Designing a nanobody against the bacterial toxin RelE3

A phenylalanine on a strand near the start of the bacterial toxin RelE3 offers a binder both an aromatic ring to lean on and a backbone to hydrogen-bond with. Helices bearing nonpolar and charged side chains supply most of the remaining site.

Target sequence: MILDFKKSFAKDLKKRKTDKQLMKRARQVIQAVEAARDIRAIRNLKKLKAQGNHYRIRVGAYRLGLIIEDDTVCFVRCLHRSEIYRYFP

Starting nanobody: ELQLVESGGGLVQAGGSLTVSCAASGFRIDNFLIGWSRQAPGKERELVAYIIYDDFEDYEDTVKGRFTISRDNAKNTLYLQMNSLKPEDTAMYYCARNVFASSGSSYWGQGTQVTVSG

Co-folded model of the target and the binder:
């Protein structure tokens, strides 16, 4: 699938750069999403509301907030599970 | 037309330094992800470094501490500064928009050869 990124995602990663396990797993998720043929091939994916195009991927205690439209996956947030649903969408 | 043109490769002795450049046209490199990959003879292409905006950069473990990715948004140019070069760093170096891509959704340049003798 086609990758896209928001500046907010880069800032979220920067704040957590010392968490080496999160950085490694986030990179692996980005690679897997790129290699995926469609949304059904993406692991640990959940749609956040029946209406809309907002999703999350679970990565340990963190969640990657995504917008998925057609063949494009946009990485928007990387937040702790306790925070993401307050700030994403 | 979207184009990426790598340059600055060459022959360098082990322990030496080299900077490779990637000039982009048809799009702005200040998008959220761009980076470098490399391919040694007989090996698969591997990720070297990437940058997401000016906020986050990361490196493949074997180059960490030796290589620095940067960009000049005014010149629409991506850089890779390579220090403490080793014979194992010998490869064709490619810049790419969306450097994780293994499919045709990526834009790859033609590459620039870096050869480390020593």
């Amino acid at each position: 699938m086609i990758l896209d990124f928001k500046k907010s995602f880069a800032k979220d990663l920067k704040k957590r750069k010392t968490d080496k396990q999160l950085m490694k797993r986030a990179r692996q998720v980005i690679q897997a999403v790129e290699a995926a043929r469609d949304i059904r091939a993406i692991r640990n994916l959940k749609k956040l509301k029946a209406q809309g195009n907002h999703y999350r991927i679970r990565v340990g205690a963190y969640r990657l907030g995504l917008i998925i439209e057609d063949d494009t996956v946009c990485f928007v947030r990387c937040l702790h599970r306790s925070e993401i649903y307050r700030y994403f969408p | 037309e979207l184009q990426l043109v790598e340059s600055g490769g060459g022959l360098v002795q082990a322990g030496g330094s080299l900077t490779v450049s990637c000039a982009a046209s048809g799009f702005r490199i200040d998008n959220f992800l761009i980076g470098w990959s490399r391919q040694a003879p007989g090996k698969e292409r591997e990720l070297v470094a990437y940058i997401i905006y000016d906020d986050f950069e990361d490196y493949e473990d074997t180059v960490k501490g030796r290589f620095t990715i940067s960009r000049d948004n005014a010149k629409n140019t991506l850089y890779l500064q390579m220090n403490s070069l080793k014979p194992e760093d010998t490869a064709m170096y490619y810049c790419a928009r969306n450097v994780f891509a293994s499919s045709g959704s990526s834009y790859w340049g033609q590459g620039t050869q870096v050869t480390v003798s020593g």

Every structure and binding outcome here comes from computation, not from experiment. Residues are numbered sequentially along each chain, without an antibody numbering scheme.

At the start, the nanobody's CDR2 loop covers that phenylalanine, target Phe5, and the helix after it, while CDR3 reaches target Leu3 and the helix running from Arg27 to Glu34. Each design makes a replacement in the best nanobody so far, called the parent, and is compared with it.

What does Phe56Leu, in CDR2, do to the starting nanobody?

Result: It is predicted to weaken binding greatly. The parent's ring lies against target Ala10, Leu13, Lys14, Lys17 and Met23, a patch where nonpolar side chains meet the carbon stems of lysines. Leucine may cover too little of it to anchor this parent, but the variant cannot be placed reliably.

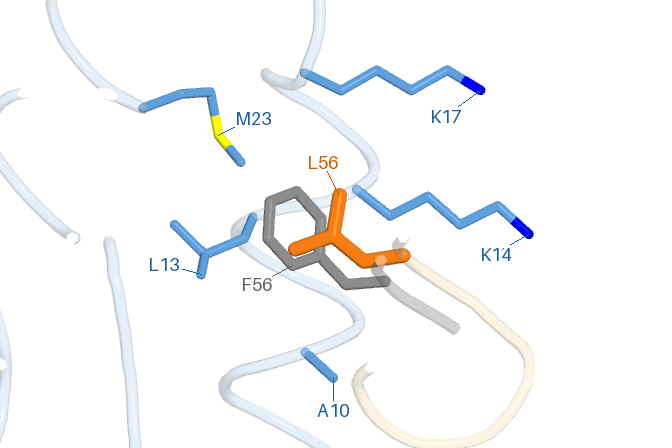
Phe56Leu beside target Ala10, Leu13, Lys14, Lys17 and Met23, with the old side chain gray, the new one orange and target residues blue. Only one of the repeated predictions is pictured each time, with dashes for its possible hydrogen bonds; the text goes by what most predictions agree on, which may be fewer bonds.

How does Asn98Tyr, in CDR3, fare?

Result: The replacement is predicted to be harmful. The asparagine rests against target Leu3, and the much larger tyrosine may not fit beside the strand. No dependable model of the complex is available to confirm this.

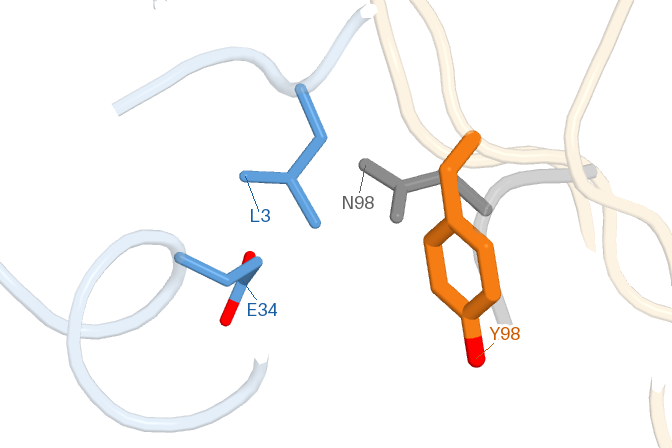
Asn98Tyr overlaid on the parent's pose, with target Leu3 and Glu34.

What follows from shortening a CDR1 side chain with Leu33Ala?

Result: This is predicted to be harmless, but brings no gain and is not kept. Alanine touches target Phe5 just as leucine does, suggesting that this contact needs little bulk.

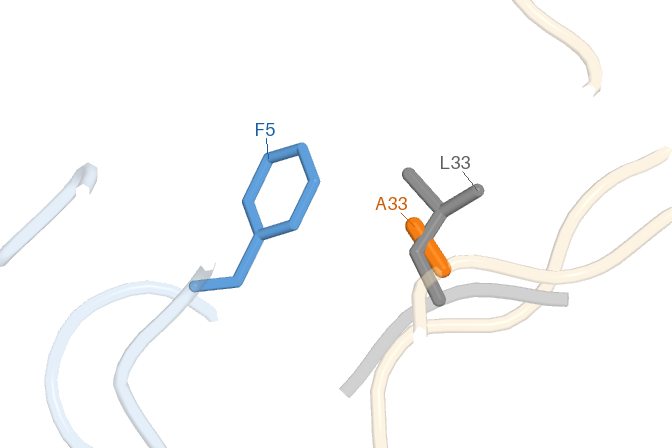
Leu33Ala beside target Phe5.

What happens when Phe56Gly removes a CDR2 side chain altogether?

Result: Binding is predicted to weaken sharply, and the complex becomes uncertain. Glycine has nothing to lay over the patch around target Leu13 and Met23, and its flexibility may also loosen the loop.

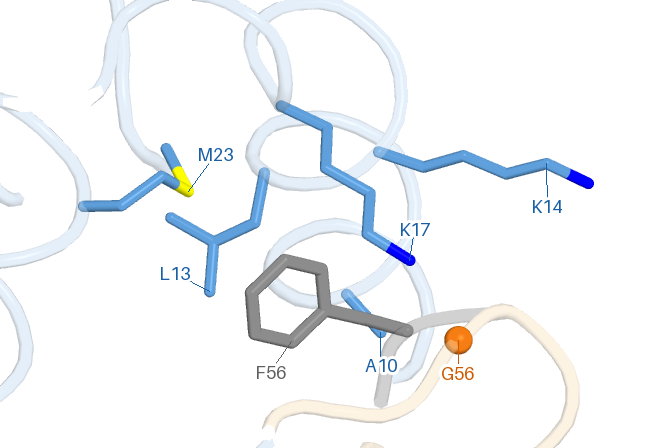
Phe56Gly overlaid on the parent's pose, with target Ala10, Leu13, Lys14, Lys17 and Met23.

How does CDR2 respond to Ile52Trp?

Result: The change is predicted to be harmful. Isoleucine sits against target Phe5 and Ala10, where strand and helix meet. Tryptophan is plausibly too large for that space, although its placement is too uncertain to tell.

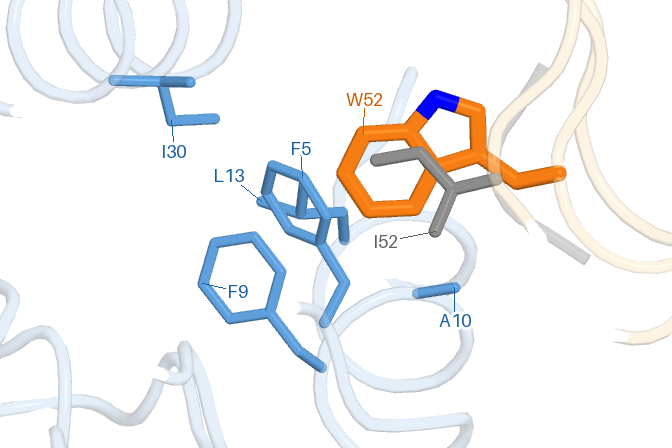
Ile52Trp with target Phe5, Phe9, Ala10, Leu13 and Ile30.

What comes of Val99Ser, in CDR3?

Result: It is predicted to strengthen binding greatly, and this design becomes the parent. Valine has no lasting contact with the target, whereas serine hydrogen-bonds to target Glu34, whose carboxylate is a natural partner for a hydroxyl.

Elsewhere, binder Tyr50 now lies against target Arg27, binder Asp61 forms a salt bridge with that arginine, and binder Ile52 reaches target Phe9, while binder Ala101 stops resting on target Glu34. The gain may therefore reflect a resettling of the whole interface as well as the new bond.

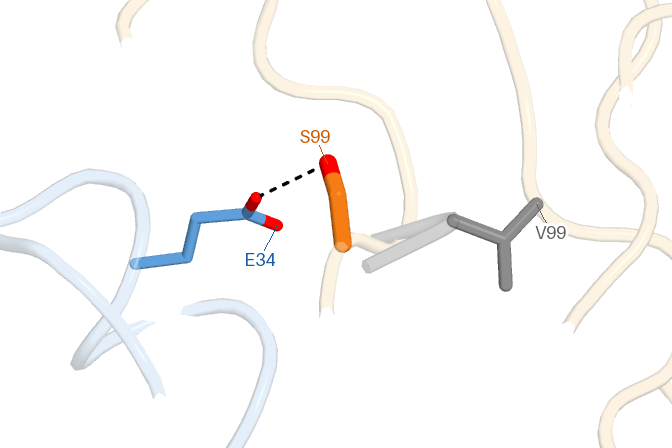
Val99Ser beside target Glu34.

With Ser99 in the parent, what does Phe56Leu do?

Result: This time it is predicted to be harmless, though it is not adopted. Leucine still touches target Leu13 and Met23 but gives up Ala10, Lys14 and Lys17. Perhaps a better anchored CDR3 makes the nanobody less reliant on the ring. The cost of a replacement can depend on the parent that receives it.

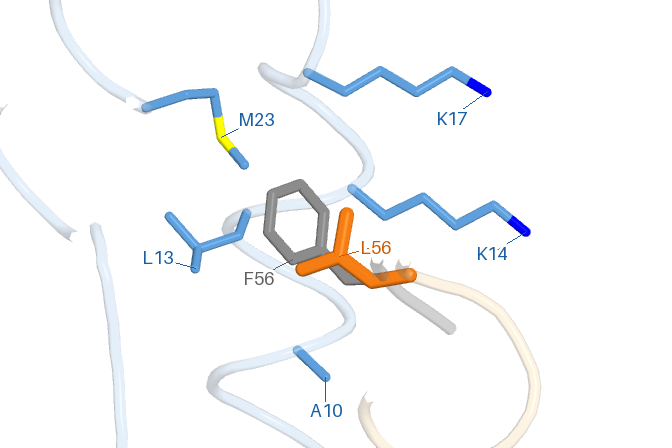
Phe56Leu with target Ala10, Leu13, Lys14, Lys17 and Met23.

What is the effect of lengthening a CDR3 amide with Asn98Gln?

Result: It is predicted to be very harmful. In this parent, the asparagine hydrogen-bonds to the backbone of target Leu3 and to target Asp4, and lies against target Phe5. Glutamine only grazes those residues. It carries the same amide, so the likely problem is an extra carbon that moves the group out of position.

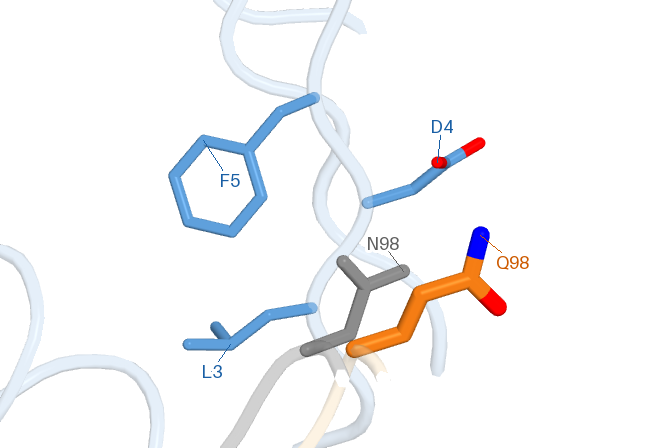
Asn98Gln with target Leu3, Asp4 and Phe5.

And what of lengthening a CDR2 acid with Asp54Glu?

Result: Predicted binding is about the same, and the parent stays. Neither side chain makes steady contact with the target, and the charge is preserved, which probably explains the indifference.

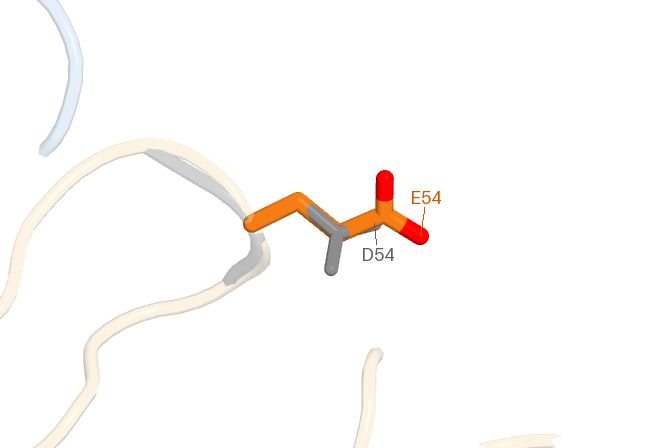
Asp54Glu, with no target residue near enough to be drawn.

How does Asp58Met, at the end of CDR2, turn out?

Result: It is predicted to weaken binding substantially. The aspartate's salt bridge with target Arg27 is traded for nonpolar contact with target Met23, and binder Ile52 loses touch with target Phe9. In this parent, the new contacts apparently fail to repay those losses.

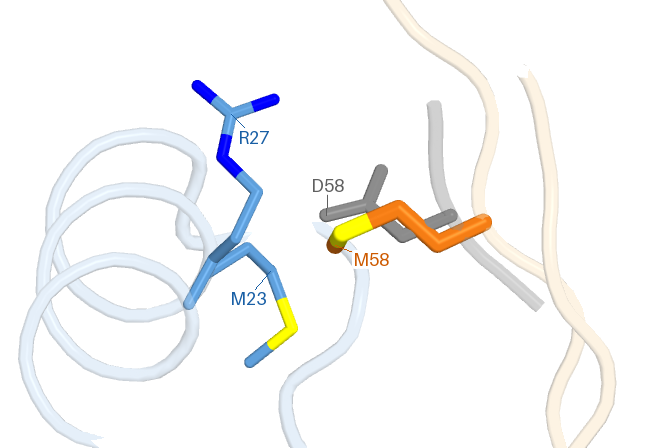
Asp58Met with target Met23 and Arg27.

What does Asn98His do in CDR3?

Result: The replacement is predicted to be strongly harmful. Histidine makes a backbone-to-backbone hydrogen bond with target Leu3 and also bonds to target Glu34, but abandons target Asp4 and Phe5. Meanwhile, binder Ser99 loses its bond to target Glu34, and binder Phe100 comes off target Ile30. The histidine seems to gain its contacts at its neighbours' expense.

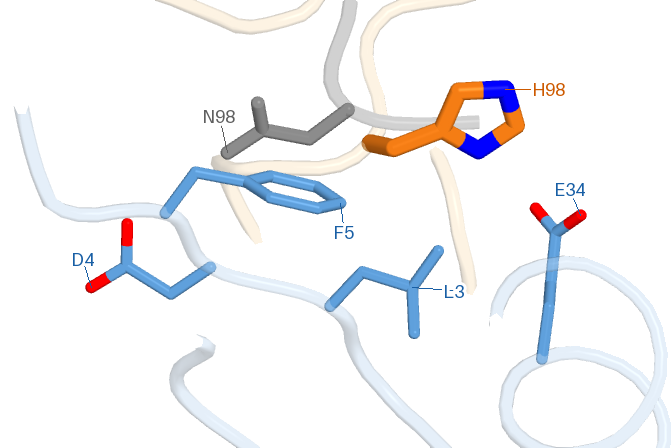
Asn98His with target Leu3, Asp4, Phe5 and Glu34.

What happens when Phe56Trp enlarges the CDR2 ring?

Result: Binding is predicted to weaken. Tryptophan touches the same target residues as phenylalanine, namely Ala10, Leu13, Lys14, Lys17 and Met23, so the contacts do not explain the decline.

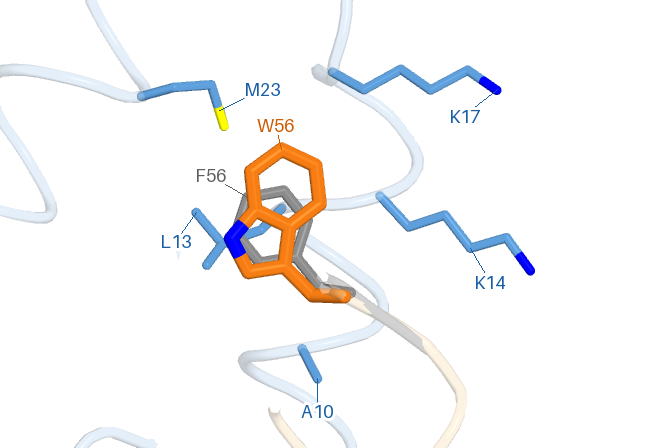
Phe56Trp with target Ala10, Leu13, Lys14, Lys17 and Met23.

Farther along CDR3, how does Ser102Tyr fare?

Result: It is predicted to be harmless, and is not carried forward. Serine rests against target Glu34, while tyrosine finds no stable partner. Binder Ala101 gains a backbone hydrogen bond to that glutamate, which may offset the loss.

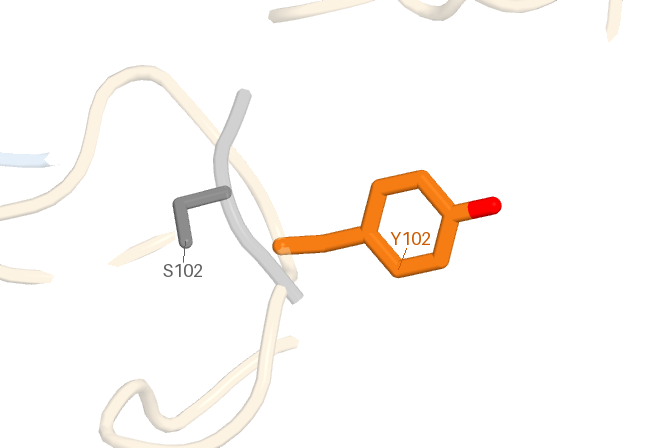
Ser102Tyr with the parent overlaid on the new pose, and no target residue near enough to be drawn.

What follows from Phe100Leu, also in CDR3?

Result: This replacement is predicted to be helpful, and it joins Ser99 in a new parent. Phenylalanine lies across target Arg27, Ile30 and Gln31, with its backbone hydrogen-bonded to target Glu34. Leucine lets go of the arginine, keeps the rest and adds a backbone hydrogen bond to target Gln31.

The smaller side chain may let the loop settle closer to the helix. The improvement comes even though binder Asp58 and Asp61 lose their salt bridges with target Arg27, so those pairs are not needed in every arrangement.

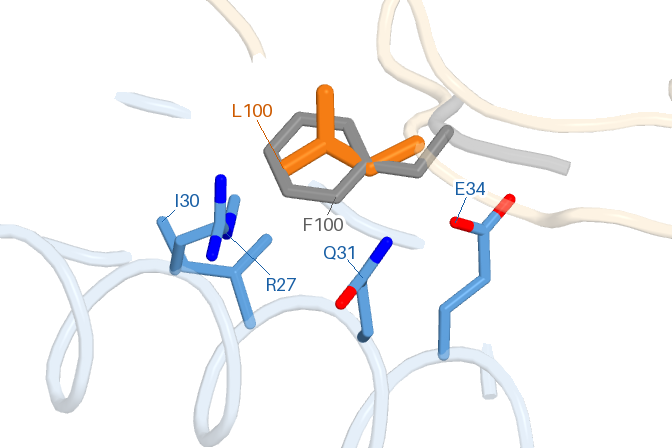
Phe100Leu with target Arg27, Ile30, Gln31 and Glu34.

What if Leu100Ala shrinks the same position further?

Result: Binding is predicted to weaken greatly. Alanine still touches target Ile30 and Gln31, but the backbone bond to Gln31 disappears, as does a salt bridge between binder Asp55 and target Lys7. The earlier salt bridges to target Arg27 return without rescuing the design. A methyl group probably buries too little of the helix surface.

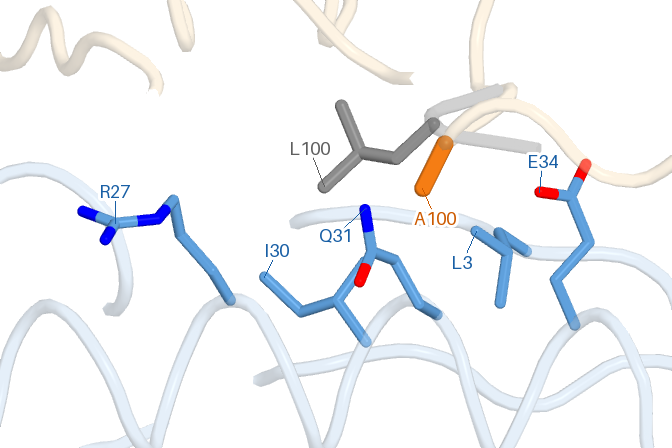
Leu100Ala with target Leu3, Arg27, Ile30, Gln31 and Glu34.

How does Tyr53Trp, an exchange of aromatics in CDR2, turn out?

Result: It is predicted to be very harmful. Tyrosine hydrogen-bonds to the backbone of target Phe5 and lies along target Lys6 and Lys7. Tryptophan is wider and lacks the hydroxyl. Either difference could matter, but the variant yields no trustworthy arrangement to inspect.

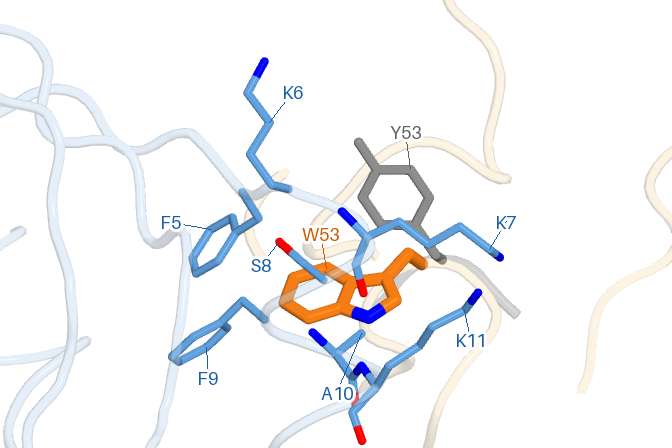
Tyr53Trp overlaid on the parent's pose, with target residues Phe5 through Lys11.

What does a positive charge in CDR3, from Asn98Lys, do?

Result: It is predicted to weaken binding severely. Here the asparagine bonds to the backbone of target Leu3 and touches target Phe5, whereas lysine merely brushes target Leu3, Asp4 and Glu34. No salt bridge forms despite the nearby acids, suggesting again that this position needs a short, well-placed polar group.

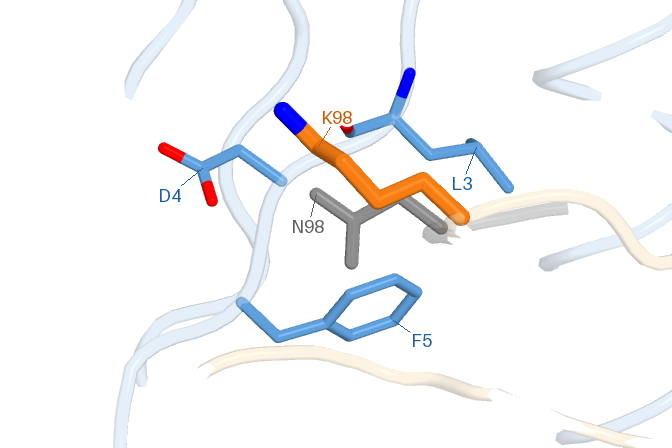
Asn98Lys with target Leu3, Asp4 and Phe5.

What comes of Asp58Tyr, in CDR2?

Result: The change is predicted to be harmless, and the parent is retained. Tyrosine spreads over target Met23, Lys24 and Arg27, and binder Asp61 pairs with target Lys24, but binder Leu100 loses its backbone bond to target Gln31. In this parent the aspartate only skims target Met23 and has no salt bridge to lose, which may be why replacing it costs less than before.

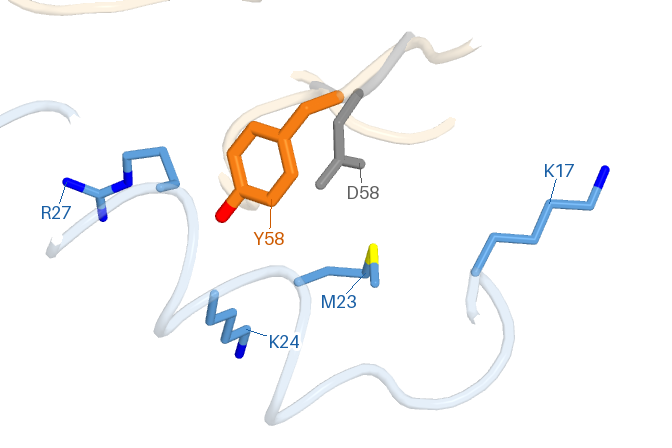
Asp58Tyr with target Lys17, Met23, Lys24 and Arg27.

The best design overall is Val99Ser/Phe100Leu. It is predicted to bind far better than the starting nanobody, and its interface is modelled with confidence.

Final nanobody: ELQLVESGGGLVQAGGSLTVSCAASGFRIDNFLIGWSRQAPGKERELVAYIIYDDFEDYEDTVKGRFTISRDNAKNTLYLQMNSLKPEDTAMYYCARNSLASSGSSYWGQGTQVTVSG

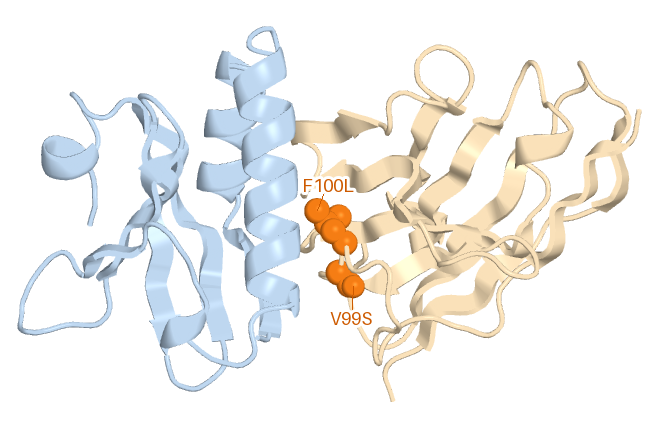
The final complex, with the target pale blue, the nanobody pale orange and the Val99Ser/Phe100Leu side chains as orange spheres.

What, then, does RelE3 want from a binder? Along its strand, the predictions favor side chains that hydrogen-bond to backbone: binder Asn98 to target Leu3, and binder Tyr53 to target Phe5. In the middle of CDR3, they favor a small hydrogen-bond donor at position 99 facing target Glu34, and a medium-sized nonpolar side chain at 100 against target Ile30 and Gln31. In CDR2, they favor isoleucine at 52 and phenylalanine at 56, with leucine tolerated at 56 once Ser99 is present. Binder acids complete the final model, with Asp55 pairing with target Lys7 and Glu60 with target Arg27.

The predictions disfavor tryptophan at binder positions 52, 53 and 56, larger substitutes for Asn98, and cutting down to glycine at 56 or alanine at 100. They also suggest caution in replacing binder Asp58 while it holds a salt bridge. Binder positions 33, 54 and 102 accept the replacements tried, with no predicted gain.